A binding site made mostly of helices poses an awkward chemical problem. Its oily side chains sit among amides, hydroxyls and charges, and a partner has to cover the former without leaving the latter cut off from water and short of hydrogen bonds. Here the target is a phasin domain-containing protein from Betaproteobacteria, and the partner is a 67-residue minibinder with two helices.

Target sequence: MSNQVSFNPESYQKYVSDIRKLVSNINEINQKIISSNQDYATESYKAYEEHMQALMSSKNPMDYFNINRRYVQESSSRFQRLLTKRYSLFDELSKKLMDQNNIMFLFPQQIQDAILKFRQSGKMDMLNPDLWSKFTNMLTNRV

Starting binder: DNGFDGEVDYNKVKLMKFMEESKKLQKEILELLEIVEDEDSSEEEKEEAKKKIKKILIKLIELRINA

Predicted complex (target, then binder):
């Protein structure tokens, strides 16, 4: 029996607040990922419809080349913006995880090291399927 | 020409499963936090809830990586 709690009640309140903030931050980033995917799909469908309308209105074979070239360029640019956004969101998540040190200490050291390594690489290399597969395997095999 | 629509449908289903699982895990964490926050909970109940929260946080991060 212990009526003397060695832990301050305020420490439980801080723990709860820190976890609520972490969950809120993860949820916000998840919503941004969902929104970016939906925006990309919507913009891609609209661009396709506009492209087909431009082809149907064209009466000049040279216009076909220019119309198709413009569509490819715009589609490539749109895809690059999606990739940049996804990278930025994942970087934001890793930063928020690192900023909550008292929560990070709850994770096994291997998971902490994997998050730090992701932050240090910090570039398009994390979109490489092979590097990404190695990162996820490290996290799942040593949970 | 309709291959674009088929790929979008597959990704939509995958995204919806990701959203559903993420919401479920977040709800479980919030329920466990009520145990930690409740003054009537014993220290043993609070520590057990913290252990469960840790496991769910790992799953939530793991889910995020695989999306």
């Amino acid at each position: 029996m212990s009526n003397q709690v060695s832990f301050n009640p305020e420490s439980y309140q801080k723990y709860v607040s820190d976890i609520r903030k972490l969950v809120s931050n993860i949820n916000e980033i998840n919503q941004k990922i969902i929104s970016s995917n939906q925006d990309y799909a919507t913009e891609s469908y609209k661009a396709y419809e506009e492209h087909m309308q431009a082809l149907m209105s064209s009466k000049n074979p040279m216009d076909y080349f220019n119309i198709n070239r413009r569509y490819v360029q715009e589609s490539s640019s749109r895809f690059q913006r999606l990739l940049t956004k996804r990278y930025s969101l994942f970087d934001e998540l890793s930063k928020k995880l690192m900023d909550q040190n008292n929560i990070m200490f709850l994770f096994p050291q291997q998971i902490q090291d994997a998050i730090l390594k992701f932050r240090q690489s910090g570039k398009m290399d994390m979109l490489n399927p092979d590097l990404w597969s190695k990162f996820t395997n490290m996290l799942t095999n040593r949970v | 020409d309709n291959g674009f629509d088929g790929e979008v449908d597959y990704n939509k289903v995958k995204l919806m499963k990701f959203m559903e699982e993420s919401k479920k895990l977040q709800k479980e964490i919030l329920e466990l936090l009520e145990i930690v926050e409740d003054e009537d909970s014993s220290e043993e109940e609070k520590e057990e809830a913290k252990k469960k929260i840790k496991k769910i946080l790992i799953k939530l991060i793991e889910l995020r990586i695989n999306a």

Every structure and binding effect below is a computer prediction, at best a reasonable guess, and none is a measurement. Each candidate is compared with the parent sequence, meaning the best design so far. The starting binder has no reliably placed position on the target.

Against the parent sequence, Leu33Ala is predicted to make a poorer binder. The substitution trims an oily side chain in the binder's first helix to a methyl group. Neither version docks convincingly, so no contact explains the result.

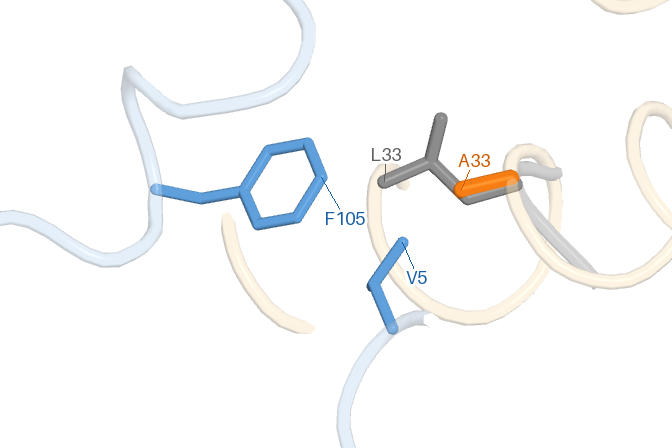
Leu33Ala near target Val5 and Phe105, with the old binder laid onto the new pose, the old side chain gray, the new one orange and target residues blue. These views use one predicted model apiece and draw its polar contacts as dashes; the text counts only contacts that most of the models share.

With Ile29Leu in place, predicted binding is weaker than for the parent sequence. This first-helix substitution keeps the side chain's size and moves its branch point. The docking remains too uncertain to say why that matters.

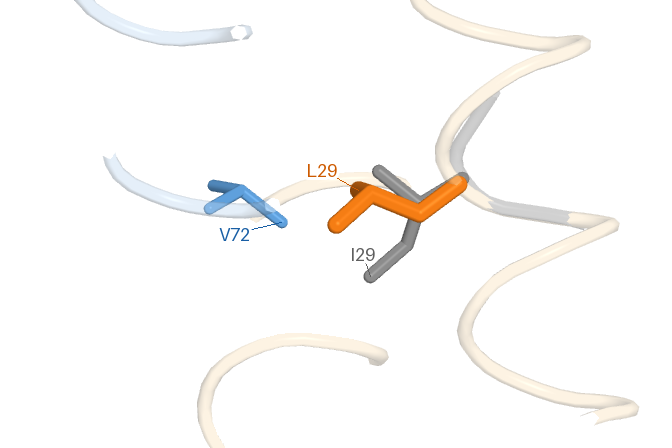
Ile29Leu near target Val72, with the old binder laid onto the new pose.

Gln26Lys may render the binder less potent at binding the target. A neutral amide on the first helix becomes a positive charge, but again there is no dependable interface to interpret.

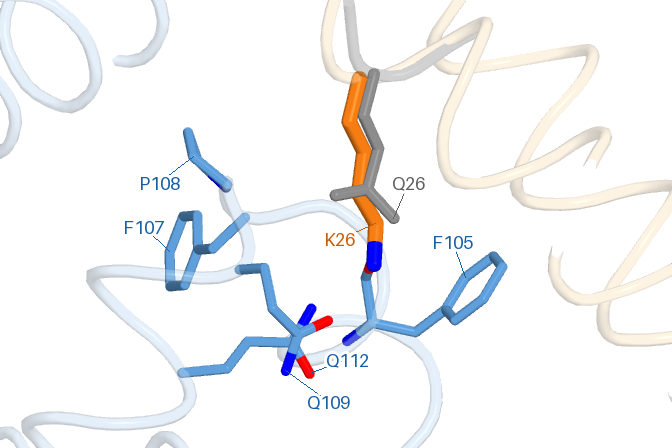
Gln26Lys near target Phe105, Phe107 and Pro108, with the old binder laid onto the new pose.

After Asn66Ser, the binder is expected to roughly match the parent sequence in affinity. The smaller polar residue, at the end of the second helix, makes no consistent contact with the target, and the substitution is not kept.

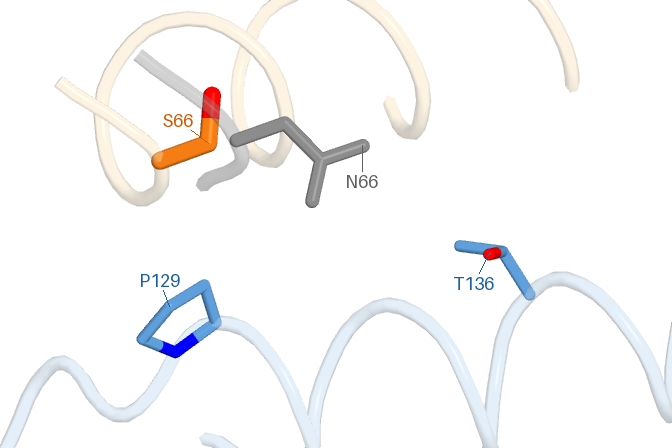
Asn66Ser with target Pro129 and Thr136.

After Ile58Val, the predicted affinity is about the same. The valine, on the second helix, only grazes target Phe107, and the starting sequence remains the parent.

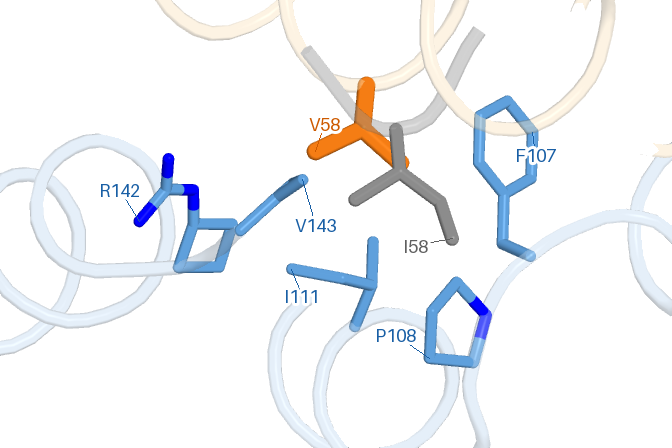
Ile58Val with target Phe107, Pro108 and Ile111.

Leu57Trp is predicted to leave the binder worse off than the parent sequence. It puts a bulky aromatic ring on the second helix, but with neither version securely placed, the cause is unclear.

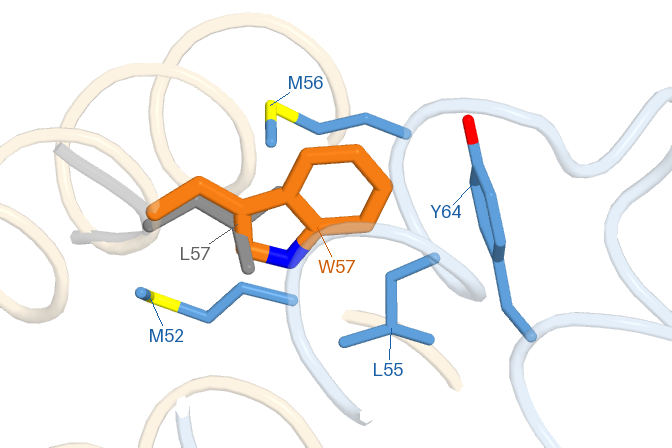
Leu57Trp near target Met52, Leu55 and Tyr64, with the old binder laid onto the new pose.

With Arg64Gln in place, modelled binding is far stronger than for the parent sequence. The binder now settles into a definite position. Gln64, late in the second helix, hydrogen-bonds to the backbone of target Ile26 and to Asn30, while resting against Ile29, Asn30 and Ile33. A neutral amide can both donate and accept hydrogen bonds, and it probably suits these oily surroundings better than a long, charged arginine. This candidate becomes the parent.

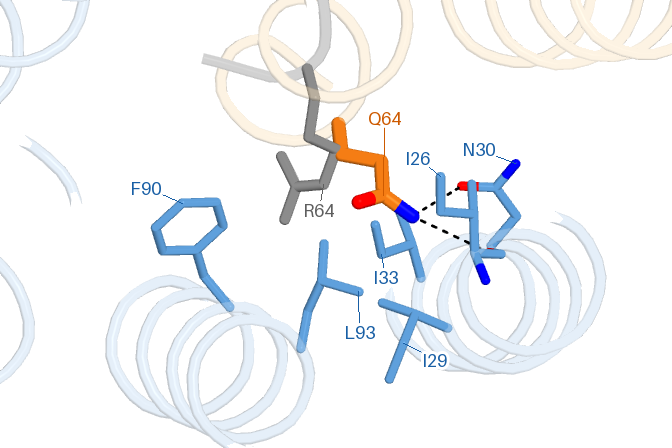
Arg64Gln with target Ile26, Ile29, Asn30 and Ile33.

Glu37Tyr may make the binder far less potent at binding the target. In the parent, this first-helix glutamate lies against target Val16 and forms a salt bridge with Arg20. Tyrosine cannot supply the negative charge, and the variant has no reliable docking position. The lost ion pair is a likely cause, though the ring's bulk may contribute.

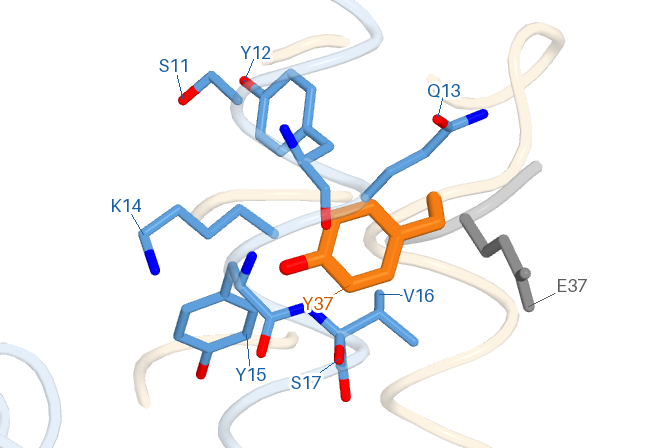
Glu37Tyr near target Tyr12, Tyr15 and Val16, with the variant laid onto the earlier design's pose.

After Ile65Lys, the binder is expected to lose affinity relative to the parent sequence. Ile65, on the second helix, nestles among target Phe90, Trp132, Phe135, Thr136 and Leu139, whereas lysine reaches only Thr136. Binder Gln64 also loses its bond to the backbone of target Ile26, although its own backbone gains one to Arg86. This largely oily patch seems to need hydrocarbon bulk that a flexible, charged side chain supplies poorly.

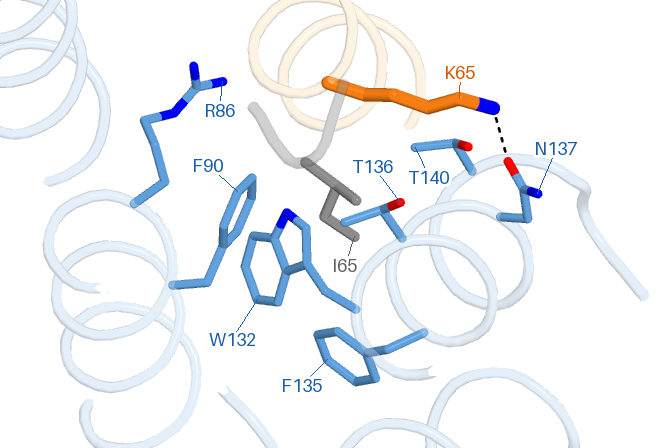
Ile65Lys with target Phe90, Trp132, Phe135 and Thr136.

After Phe4Met/Glu47Ser, the predicted affinity is essentially unchanged. Methionine lies against target Tyr45 and Tyr48 just as phenylalanine does, suggesting that this first-helix position tolerates either. On the second helix, Glu47 only brushes target Tyr12, and serine has no lasting contact. The pair is not kept.

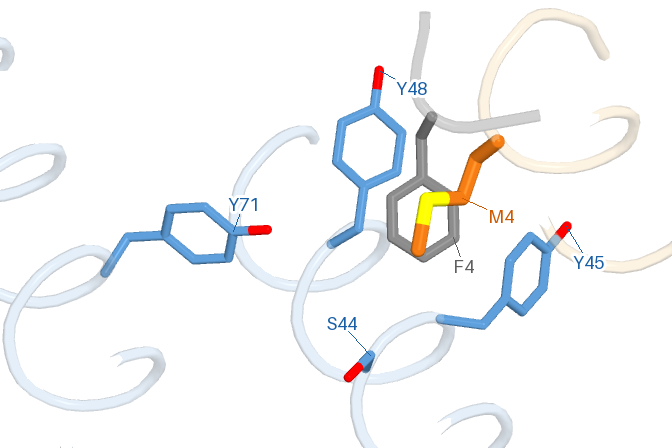
Phe4Met with target Ser44, Tyr45 and Tyr48.

Against the parent sequence, Ile53Lys is predicted to give a much poorer binder. Ile53, on the second helix, presses against target Ile19, and with lysine there the complex no longer takes a dependable shape. Putting a charge into this oily contact is probably costly, and could also disturb the binder's own fold.

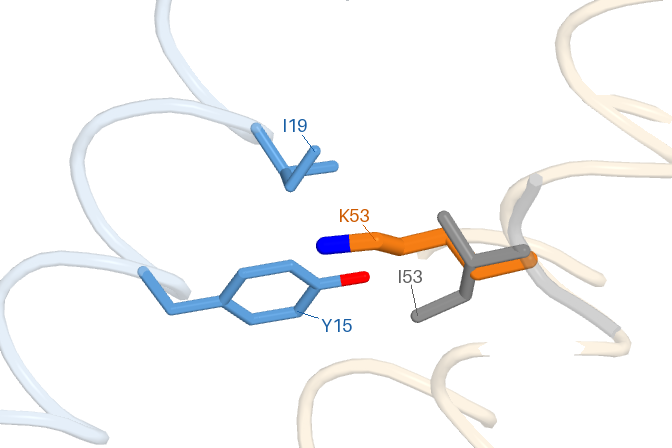
Ile53Lys near target Tyr15 and Ile19, with the variant laid onto the earlier design's pose.

With Leu33Ala/Ala67Ser in place, predicted binding is stronger than for the parent sequence. Leu33 touches target Tyr15, Val16 and Ile19, while alanine keeps only Val16. At the binder's tip, Ala67 bonds to target Arg86 through its backbone, and serine offers that arginine a side-chain hydrogen bond. Elsewhere, binder Leu30 gains contact with target Arg20 and Val23, and binder Glu43 with Tyr12, while binder Leu57 leaves target Phe107.

Leu33Ala alone fared worse earlier, but in a binder that still had Arg64, so neither substitution can take sole credit. Both are carried forward.

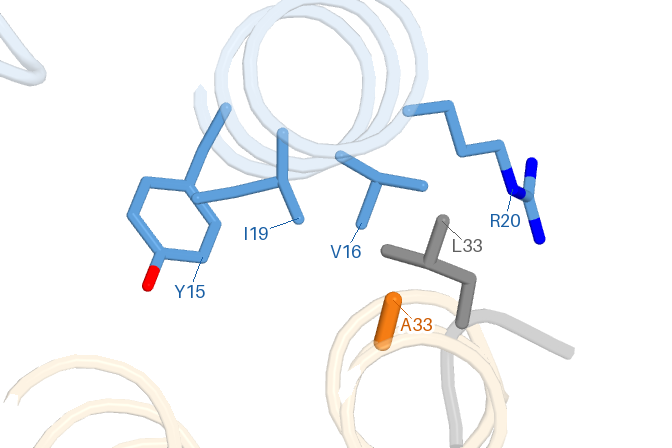
Leu33Ala with target Tyr15, Val16, Ile19 and Arg20.

Val36Trp may render the binder less potent than the parent sequence. This first-helix valine sits against target Tyr12, Tyr15 and Val16. Tryptophan keeps those neighbors and adds Phe7 and Leu106, but the binder shifts. Its Ile29 leaves target Val23, and its Glu43 and Glu47 lose their hold on Tyr12, including a hydrogen bond that Glu47 makes in this parent. The larger ring apparently wins its contacts at the expense of the overall fit.

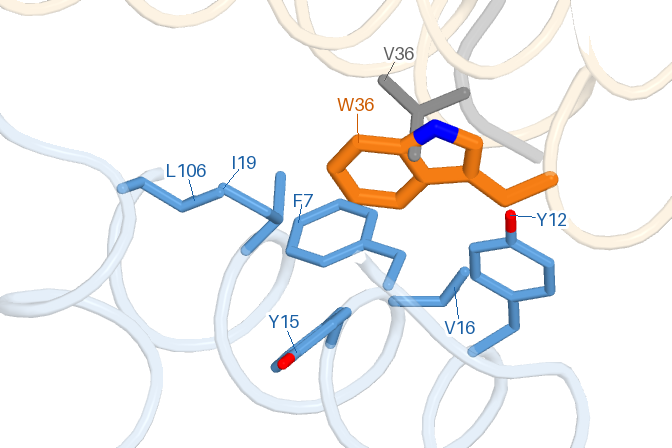
Val36Trp with target Phe7, Tyr12, Tyr15, Val16 and Leu106.

After Gln26Thr/Lys50Val, the binder is expected to show a large loss in affinity. Threonine preserves position 26's contact with target Val23. On the second helix, Lys50 lies along target Tyr12 and Tyr15, while the shorter valine reaches only Tyr15. Binder Val36 and Glu43 also lose contact with these tyrosines, Tyr15 and Tyr12 respectively. Lysine's long chain may suit the rings, but both new residues are also less favorable in helices, so the blame cannot be divided.

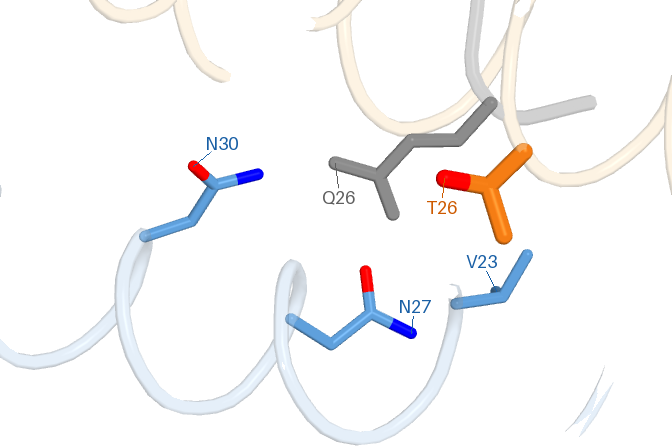
Gln26Thr with target Val23, Asn27 and Asn30.

After Lys46Tyr/Ile65Val, the predicted affinity is lower. Tyrosine keeps this second-helix position's contact with target Tyr12, but binder Glu43 and Glu47 lose theirs. Ile65, which in this parent meets target Leu127, Pro129 and Trp132, gives way to a valine that only skims Phe90 and Trp132. As with lysine at 65, the patch looks underfilled, although either substitution could be responsible.

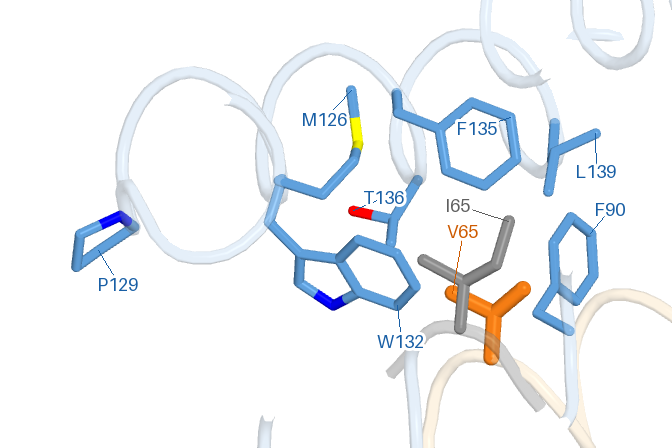
Ile65Val with target Phe90, Pro129 and Trp132.

Against the parent sequence, Lys54Ala is predicted to give a better binder. Lys54, on the second helix, touches target Leu106, and the smaller alanine touches both Leu106 and Phe107. Binder Lys50 now reaches target Leu106, Leu57 regains Phe107, and Gln64 meets Phe90, though binder Phe18 and Leu30 give up some contacts. Removing a long, charged side chain plausibly lets the helix sit closer to this oily stretch, and alanine also favors helix formation. The substitution joins the parent.

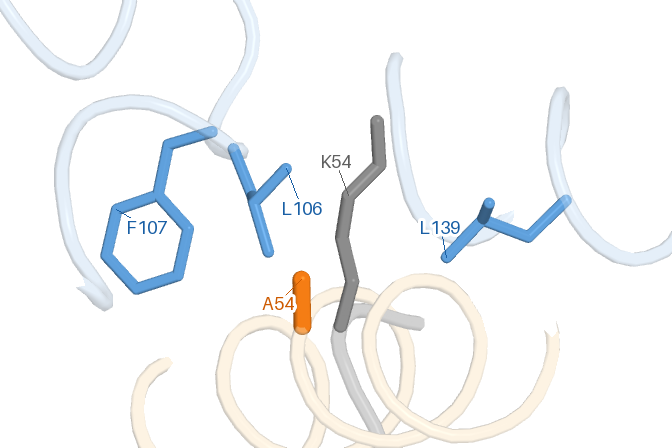
Lys54Ala with target Leu106, Phe107 and Leu139.

With Ile58Lys in place, modelled binding is weaker than for the parent sequence. Ile58 fits among target Phe107, Pro108, Ile111 and Trp132. Lysine keeps only Ile111 and brings its positive charge near target Arg142, while binder Ala54 slips off target Leu106 and Phe107. Poorer packing and repulsion probably both count. The earlier valine was tolerated, albeit in the starting binder, and it kept the position oily.

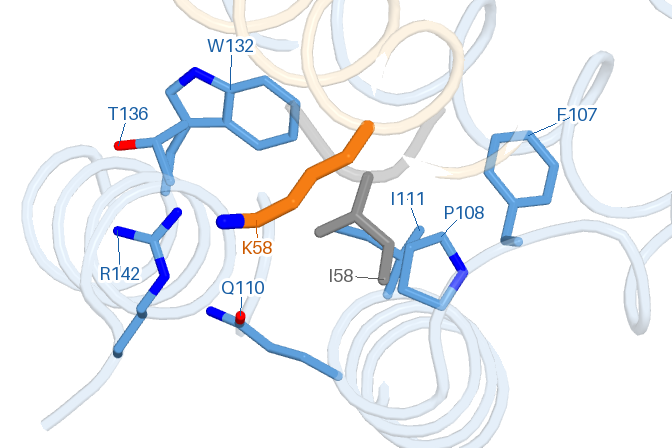
Ile58Lys with target Phe107, Pro108, Ile111, Trp132 and Arg142.

The best design overall carries Leu33Ala/Lys54Ala/Arg64Gln/Ala67Ser. It is predicted to bind far better than the starting binder, through a confidently modelled interface.

Final binder: DNGFDGEVDYNKVKLMKFMEESKKLQKEILELAEIVEDEDSSEEEKEEAKKKIAKILIKLIELQINS

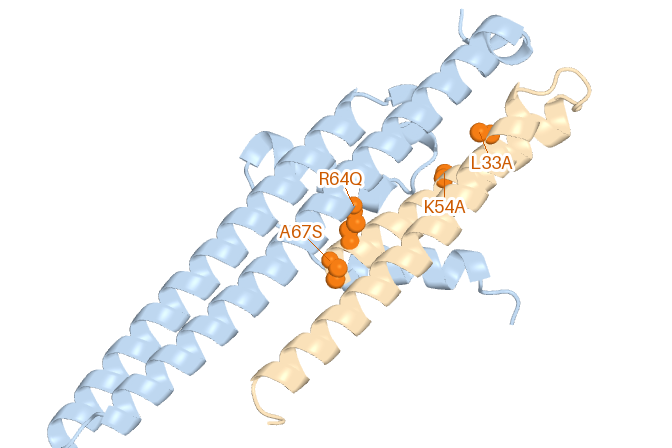
The final complex, with the target pale blue, the binder pale orange and the side chains that differ from the start as orange spheres.

For this target, the predictions favor a second helix with an oily face. Binder Ile53 covers target Tyr15 and Ile19, Ile58 meets the patch around Phe107 and Ile111, and Ile65 sits between Phe90 and Trp132. Leu57, Leu60 and Ile61 extend that face, and a small alanine suits position 54 beside target Leu106 and Phe107. On the first helix, a compact valine at 36 is preferred against the target's Tyr12 and Tyr15.

They also favor polar groups with specific partners: a neutral amide at binder position 64 for target Asn30 and the Ile26 backbone, and an acid at 37 for target Arg20. Ser67 paired with target Arg86, Ala33, and Lys50 along the target tyrosines are worth keeping, though their evidence comes from paired substitutions. The choices to avoid are lysine at binder positions 53, 54, 58 and 65, arginine at 64, tryptophan at 36 and tyrosine at 37.